Reshaping a nanobody against the toxin YoeB

The starting design is a nanobody of 113 residues, and the prediction cannot settle on where it sits on its target. That target is YoeB from Enterobacterales, possibly just one domain of the protein. Nothing here has been measured: every structure and every outcome is computed.

Target sequence: MPFSFDDAAARQNWEKGKSLSVPPAGMRKYHDWRRYVLGGRTPADAARLTGDMNYEQLRGNGNLYSVRLTQQHRVLFSVEGMTVKVLEIGGHY

Starting nanobody: QVQLQESGGGLVQAGGSLRLSCAASGNISDTNARGWYRQAPGKEREFVAAIAKDFIKSYADSVKGRFTISRDNAKNTVYLQMNSLKPEDTAVYYCASFDSDYWGQGTQVTVSS

Here is the predicted structure of the unmutated complex.
């Protein structure tokens, strides 16, 4: 079963400047990763195929995850059923 | 670096409500996402709820519809409103920042039948 994305709110916030600014190379990684997931890969496999994204499950047994866009920026997301729900694009490390 | 201070735990009867608070201080980034985890005796720590800087929220299935996470960025505080509490919600509740290794010390929530 392919995953779907629920990222409209997070993308809107990023586009309006409410999140940390992500350099163009980081946003290319986000779009590549998103494209792989929509193409049928799991979020973890998509991160491996995009490369250098350090996919991780956060803080133990939960549904929260992150992938890195740059050394200082990440995507925070949850996996709810077969939906990747993006909580934040461009969070700071 | 970052200090997280929880409050609001206690003893409550089933069906009751509690509100937990997590105040952040120290060298805080305005953009950090925060959340709540809990650990019952003999069980693994589990995710409860998270809230992003921009107020996007996520909940564990076991608490959806009963718990509400919110934040007041002016006070650097995240809240967990817990309604319709059940004995299985009994646990130590920890506040966490997702950009740091710091946890709060935890606050005990005990729900009696």

Residues are numbered sequentially along each chain, without an antibody numbering scheme. Mutations are always in the binder, and each design is built on the running best and compared with it.

The first design makes D101Q in CDR3, and the prediction is essentially level. The new glutamine grazes the target's Arg59, but trading an acid for a neutral amide here brings no clear benefit. The starting design remains the running best.

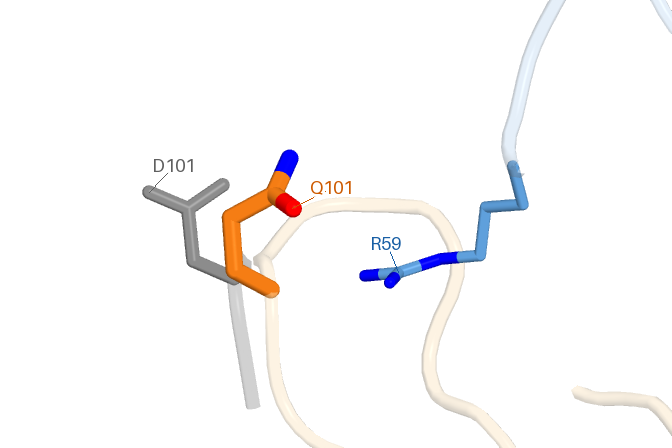
D101Q beside target Arg59, with the old side chain in gray, the new one in orange and the target in blue. Each close-up shows one of several predicted models, with close polar atoms joined by dashes; some don't hold up in repeat predictions, and the text doesn't count them.

Next, K57R/Y59R/S100T changes two CDR2 residues and one in CDR3. The predicted effect is negative. Arginine replaces a lysine and an aromatic ring, adding positive charge, while threonine adds a methyl group. The binder still has no reliable placement, so contacts cannot explain the loss.

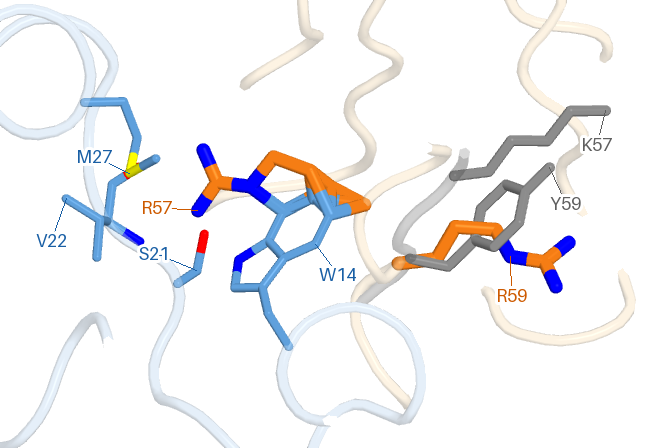
K57R and Y59R near target Trp14, Ser21, Val22 and Met27, with the old binder overlaid on the new pose.

S58D/S97D puts an aspartate into both CDR2 and CDR3, and comes out behind in the prediction. Two small neutral side chains become charged, but with the pose still uncertain, neither can be tied to a particular part of the target.

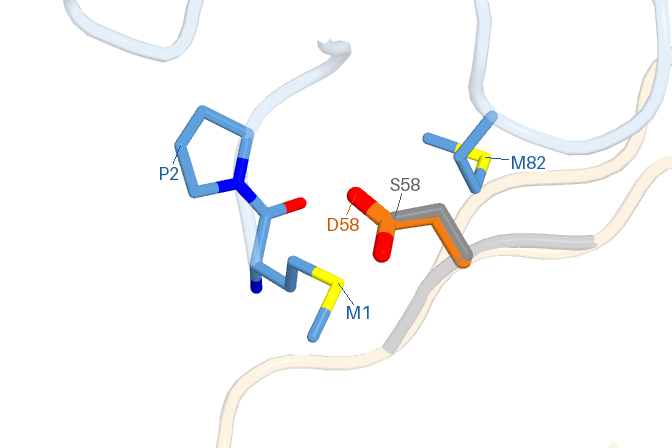
S58D near target Met1, Pro2 and Met82, with the old binder overlaid on the new pose.

With T31R/S58V/F98I, one mutation in each CDR, the nanobody is inferior by the score. It gains a long basic side chain and two branched hydrophobic ones without finding a definite place to sit. The result says little about any of the three alone.

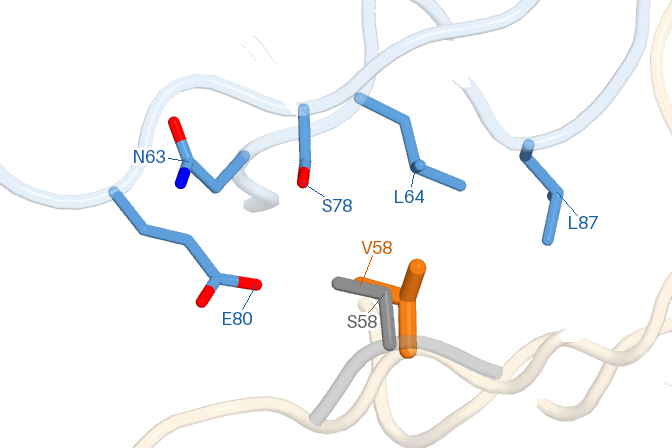
S58V among target Asn63, Leu64, Ser78, Glu80 and Leu87.

T31R/D101S, in CDR1 and CDR3, is predicted to bind more tightly. Where there was no dependable pose, the binder's Ser101 now makes a backbone hydrogen bond with Arg59 on a target loop. Arg31 has no consistent partner. That makes the serine the tempting explanation, but the two mutations arrive together and cannot be separated. Both enter the running best.

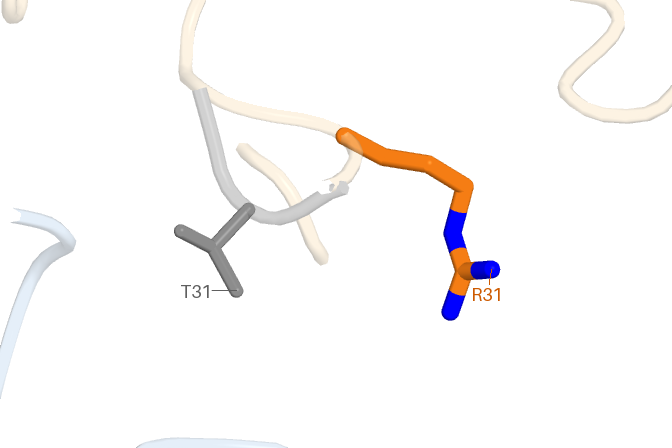
T31R, with the old binder overlaid on the new pose and no target residue close enough to be drawn.

A52S/D54S/D99F alters CDR2 and CDR3 together, and the predicted effect is positive. The pose shifts. The binder's Ala52 simply rested against target Leu87, whereas Ser52 hydrogen bonds to that residue's backbone and also lies against Glu88. Ser54 keeps the hydrogen bond that aspartate made to Asn13 on a target helix, now without a charge.

In CDR3, Asp99 only brushed target His92, while Phe99 settles against Leu58, Ser66, Arg74 and Leu76. An aromatic ring suits this patch, since leucines and the long stem of an arginine offer nonpolar surface to cover. Any of the three mutations could contribute, and all are carried forward.

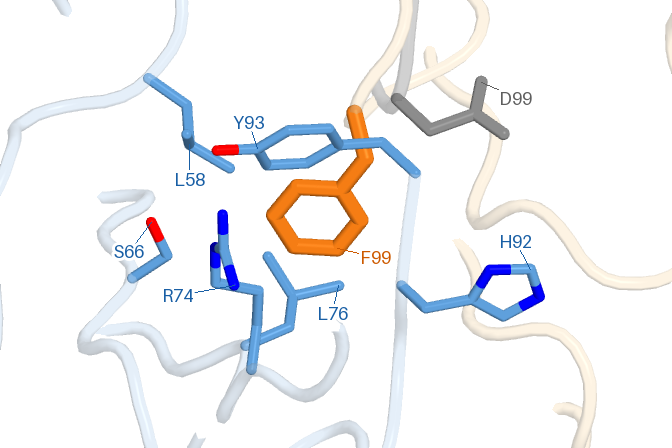
D99F among target Leu58, Ser66, Arg74, Leu76, His92 and Tyr93.

S52G/S101T, again in CDR2 and CDR3, is predicted to bind more weakly. Glycine has no hydroxyl, so the bond to the target's Leu87 backbone disappears and only faint contact with Leu87 and Glu88 remains. Thr101 skims target Arg59, just as serine does in the running best. The visible loss is at position 52, making it the likelier cause.

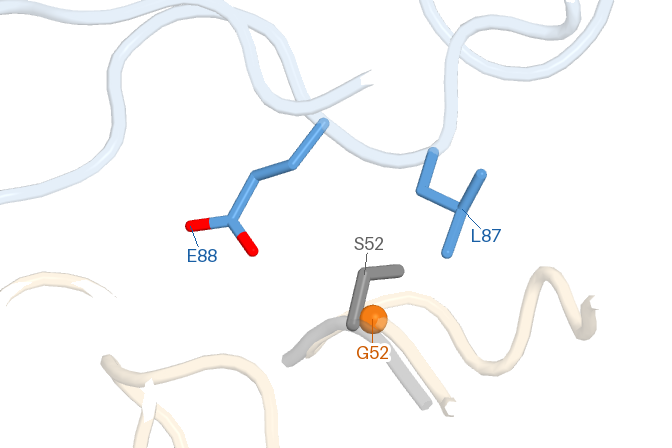
S52G beside target Leu87 and Glu88.

The single mutation S52D comes out far behind in the prediction. Serine's hydrogen bond and close fit give way to a binder with no trustworthy pose at all. Aspartate is larger, cannot donate a hydrogen bond in its charged form, and would sit beside the target's acidic Glu88. Crowding and repulsion are both plausible reasons. Ser52 stays.

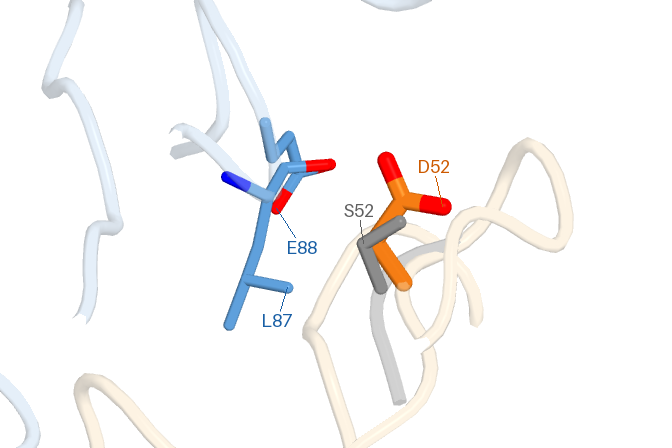
S52D with target Leu87 and Glu88.

S54K/Y102K brings lysines into CDR2 and CDR3, and the design is inferior by the score. Lys54 leans on target Asn13 but loses serine's hydrogen bond, perhaps because its polar tip reaches too far. Lys102 keeps tyrosine's backbone bond to target Arg59, though it puts like charges near each other. Elsewhere, the binder's Phe47 loses target Gly62, and Phe99 loses Leu58 and Ser66.

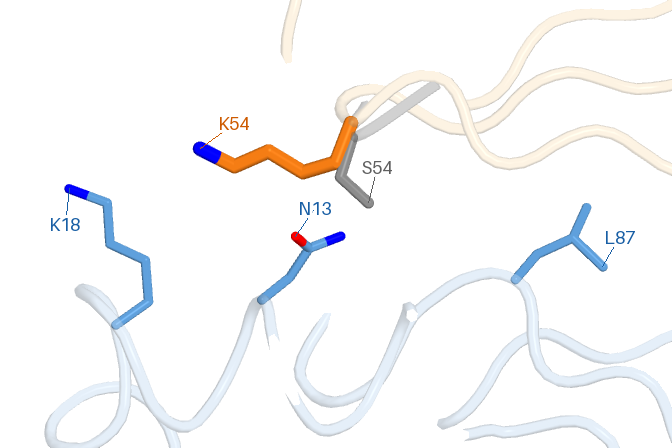
S54K near target Asn13, Lys18 and Leu87.

For R31V/F98Y, in CDR1 and CDR3, the predicted effect is negative. Valine gives up the arginine's slight contact with target Glu88 and His92. Phe98 lay against target Leu58, Arg59 and Leu64, but Tyr98 meets Leu76 instead, possibly because its hydroxyl fits poorly among the leucines. The binder's Arg45 and Ser97 also lose their backbone bonds to Asn61 and Arg59, and Phe47 leaves Gly62, suggesting that the hold on this target loop has loosened.

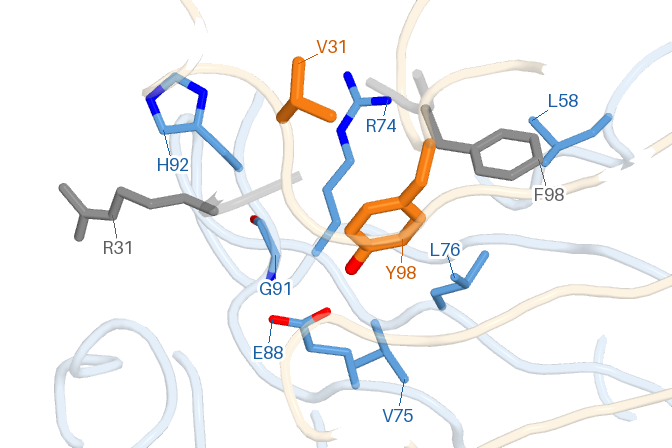
F98Y and R31V, with target residues including Leu58, Arg74, Leu76, Glu88 and His92.

K53A/I56V/K57Y, all within CDR2, is predicted to bind more weakly. Alanine removes the salt bridge from Lys53 to target Glu88. The shorter Val56 touches target Lys85 and Leu87 but no longer reaches Ala9 and Ala10 on the helix. Tyr57 preserves the backbone bond to Lys85.

Farther off, the binder's Ser58 and Lys64 lose their polar links to target Ser78 and Glu80, and Ala50 leaves target Leu64. New contacts from Arg31 to Ser19 and from Phe99 to Gly91 apparently do not compensate.

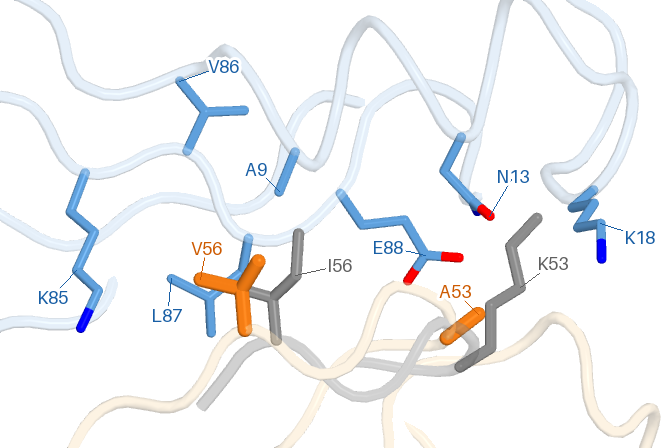
I56V and K53A, with target residues including Ala9, Asn13, Lys85, Leu87 and Glu88.

I56L/S97N/F98W, spanning CDR2 and CDR3, comes out behind in the prediction. Leu56 covers the same target residues as isoleucine, and Asn97 retains the backbone bond to Arg59. The bulkier Trp98 stays with target Arg59 and Leu64 but loses Leu58, while the binder's Ser58 leaves Leu87 and Phe99 leaves Arg74. Poorer packing may be responsible, even though Ser52 and Ser54 gain hydrogen bonds to target Glu88.

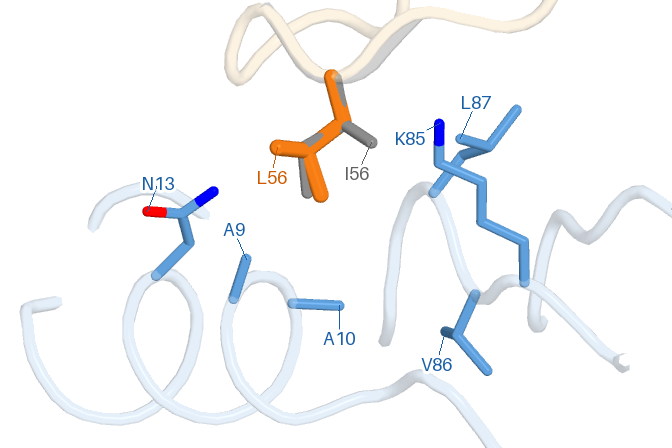
I56L, with target residues including Ala9, Ala10, Asn13 and Leu87.

N32D/K53Y, in CDR1 and CDR2, is superior by the score. Position 32 has no steady partner before or after. Tyr53 gives up lysine's salt bridge to target Glu88 and its contact with Ser19, forming a backbone hydrogen bond with Glu88 instead. Around it, Ser52 gains a bond to Glu88, and Ser54 gains backbone bonds with Asn13 and Glu88.

CDR2 may simply be better seated, although Phe47 loses target Gly62 and Phe99 loses Leu58 and Ser66. Whichever mutation is responsible, the salt bridge is dispensable in this setting. This becomes the running best.

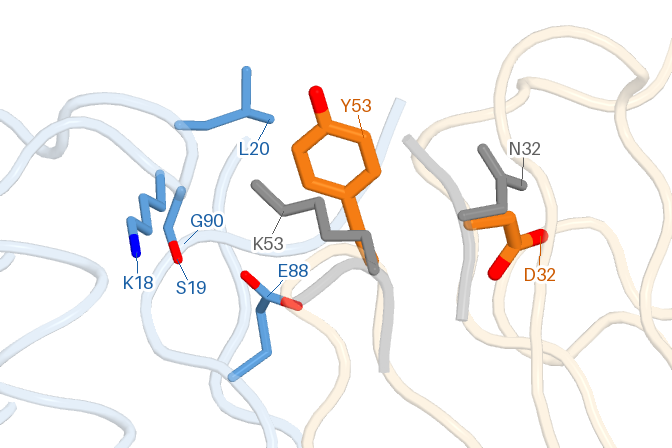
K53Y and N32D, with target Lys18, Ser19, Leu20, Glu88 and Gly90.

A50V/S52V/F98E, in CDR2 and CDR3, has a strongly negative predicted effect. The binder no longer finds a convincing pose. Valine adds bulk where Ala50 met target Leu64, and at position 52 it removes the hydroxyl that bonded with Leu87 and Glu88. Glutamate puts a charge where Phe98 covered two target leucines. Any of these could be enough.

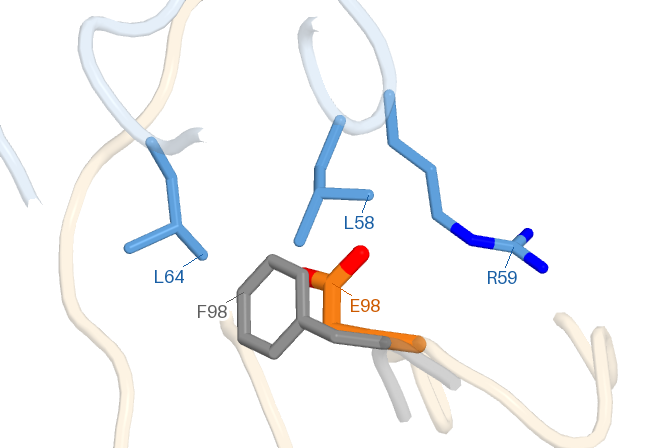
F98E near target Leu58, Arg59 and Leu64.

I56V/S97Y, pairing CDR2 with CDR3, is predicted to bind more weakly. Val56 again loses target Ala9 and Ala10, keeping only Leu87. Tyr97 maintains the backbone bond to target Arg59, while another such bond moves from the binder's Ser101 to Ser100. Phe99 trades Gly91 for Leu58 and Ser66. Both valine designs suggest that position 56 needs enough length to reach the helix, though neither tests it alone.

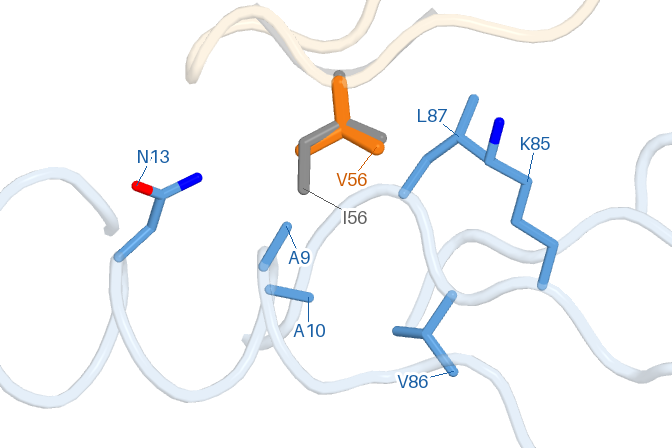
I56V, with target residues including Ala9, Ala10, Lys85 and Leu87.

F98I, alone in CDR3, comes out ahead in the prediction. Isoleucine keeps phenylalanine's contacts with target Leu58 and Leu64 and lets go of Arg59. Next door, Phe99 leaves Gly91 and regains Leu58 and Ser66. A compact hydrophobic side chain may fit the leucines while leaving the neighboring ring more room. The same mutation was part of an early losing design, a reminder that a combined result cannot judge each member. Ile98 joins the running best.

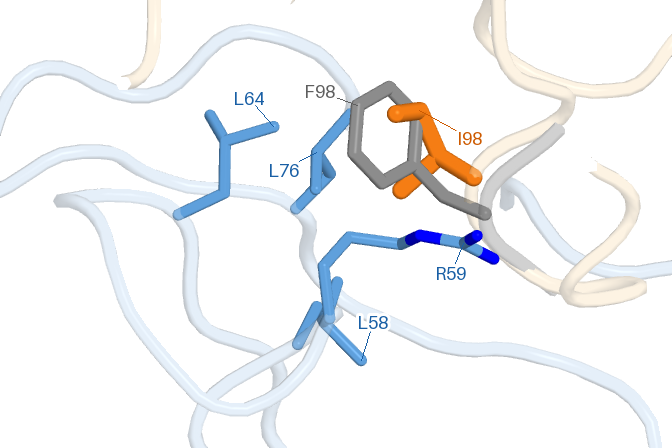
F98I among target Leu58, Arg59, Leu64 and Leu76.

S58V in CDR2 leaves predicted binding about the same. Valine cannot make serine's hydrogen bonds to target Ser78 and Glu80, and the binder's Phe47 loses Asn63, but contact with Leu87 remains. Those bonds may be worth little over bonds to water, or nonpolar contact may offset their loss. The running best keeps serine.

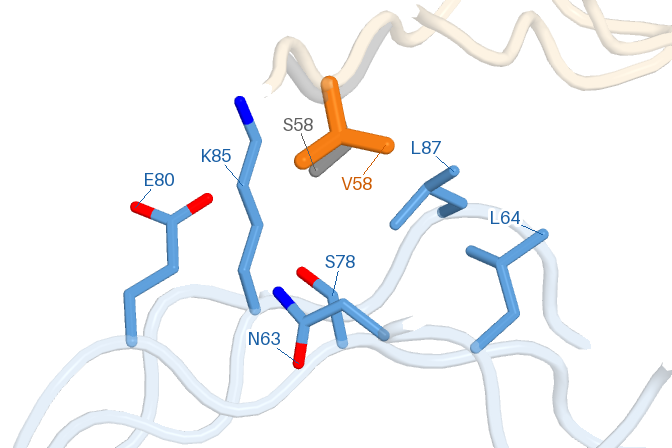
S58V, with target residues including Ser78, Glu80 and Leu87.

D30S/K57T/Y102L touches all three CDRs and is roughly tied by the score. Position 30 has no regular partner either way, Thr57 keeps the backbone bond to target Lys85, and Leu102 grazes Arg59 as tyrosine did. Ser52 and Ser54 lose hydrogen bonds to Glu88 with no evident penalty, which cautions against giving those bonds too much credit. The mutations are not kept.

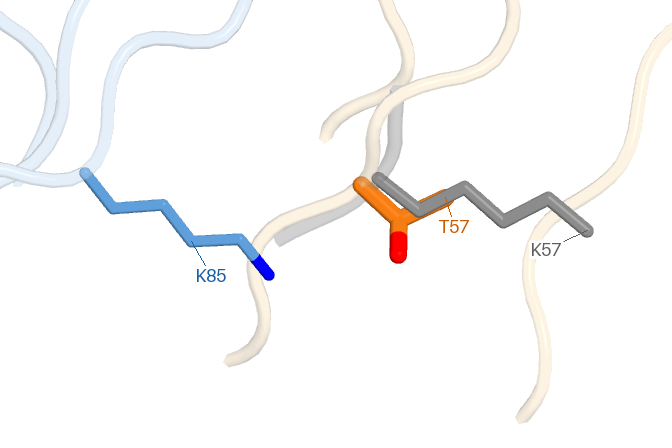
K57T beside target Lys85.

K57T/S58V/Y102L, in CDR2 and CDR3, also makes no clear predicted difference. Thr57 holds the backbone bond to target Lys85, and Val58 stays against Leu87 while dropping the bonds to Ser78 and Glu80. Leu102 makes a backbone bond with Arg59, and Phe47 loses Asn63. Backbone bonds need no particular side chain, which may explain the tolerance at 57 and 102. The running best is unchanged.

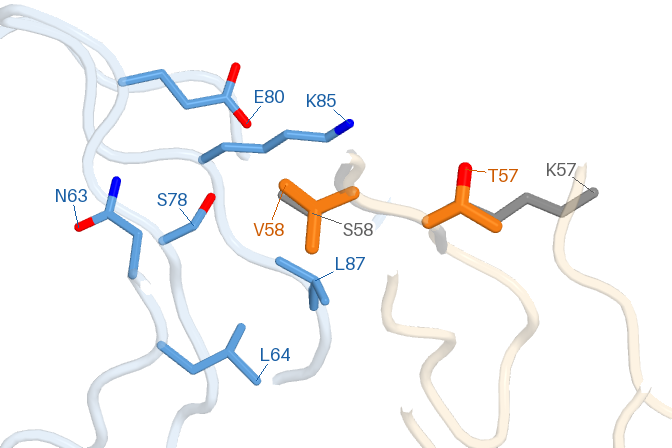
S58V and K57T, with target residues including Ser78, Glu80, Lys85 and Leu87.

The overall best is the design completed by F98I, which carries T31R/N32D/A52S/K53Y/D54S/F98I/D99F/D101S. It is predicted to bind far more tightly than the start, and its modelled interface is confident.

Final nanobody: QVQLQESGGGLVQAGGSLRLSCAASGNISDRDARGWYRQAPGKEREFVAAISYSFIKSYADSVKGRFTISRDNAKNTVYLQMNSLKPEDTAVYYCASIFSSYWGQGTQVTVSS

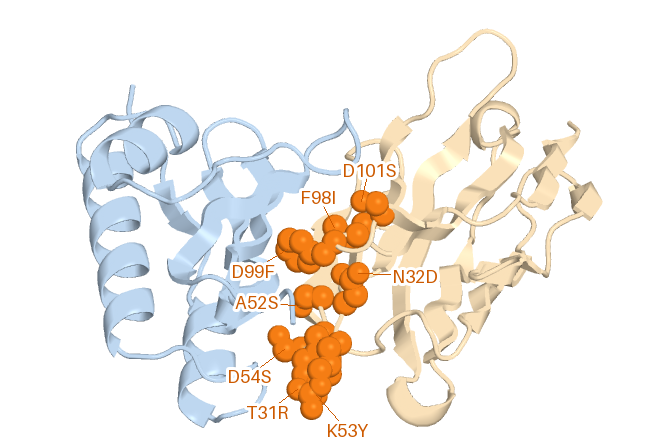
The whole final complex, with the target in pale blue, the binder in pale orange and the side chains that differ from the start as orange spheres.

Against this target, the predictions favor a hydrophobic pair in CDR3: a compact Ile98 against target Leu58 and Leu64, and an aromatic Phe99 across Leu58, Ser66, Arg74, Leu76 and His92. The binder's Ser97 and Ser101 hydrogen bond with target Arg59, which is also flanked by framework residues Tyr37 and Trp103. Framework Arg45 and Phe47 hold the stretch from Asn61 to Leu64, and the binder's Lys64 pairs with target Glu80.

In CDR2, the predictions favor small hydrogen-bonding side chains at 52 and 54, facing target Leu87, Glu88 and Asn13, with tyrosine between them. Position 56 appears to want a hydrophobic side chain long enough to span Ala9, Ala10 and Leu87. Positions 30, 57, 58 and 102 look more forgiving.

The clearest thing to avoid is aspartate at 52. With less certainty, because they came in combinations, the predictions also disfavor glycine or valine at 52, lysine at 54, valine at 56, and a charged or bulkier side chain at 98.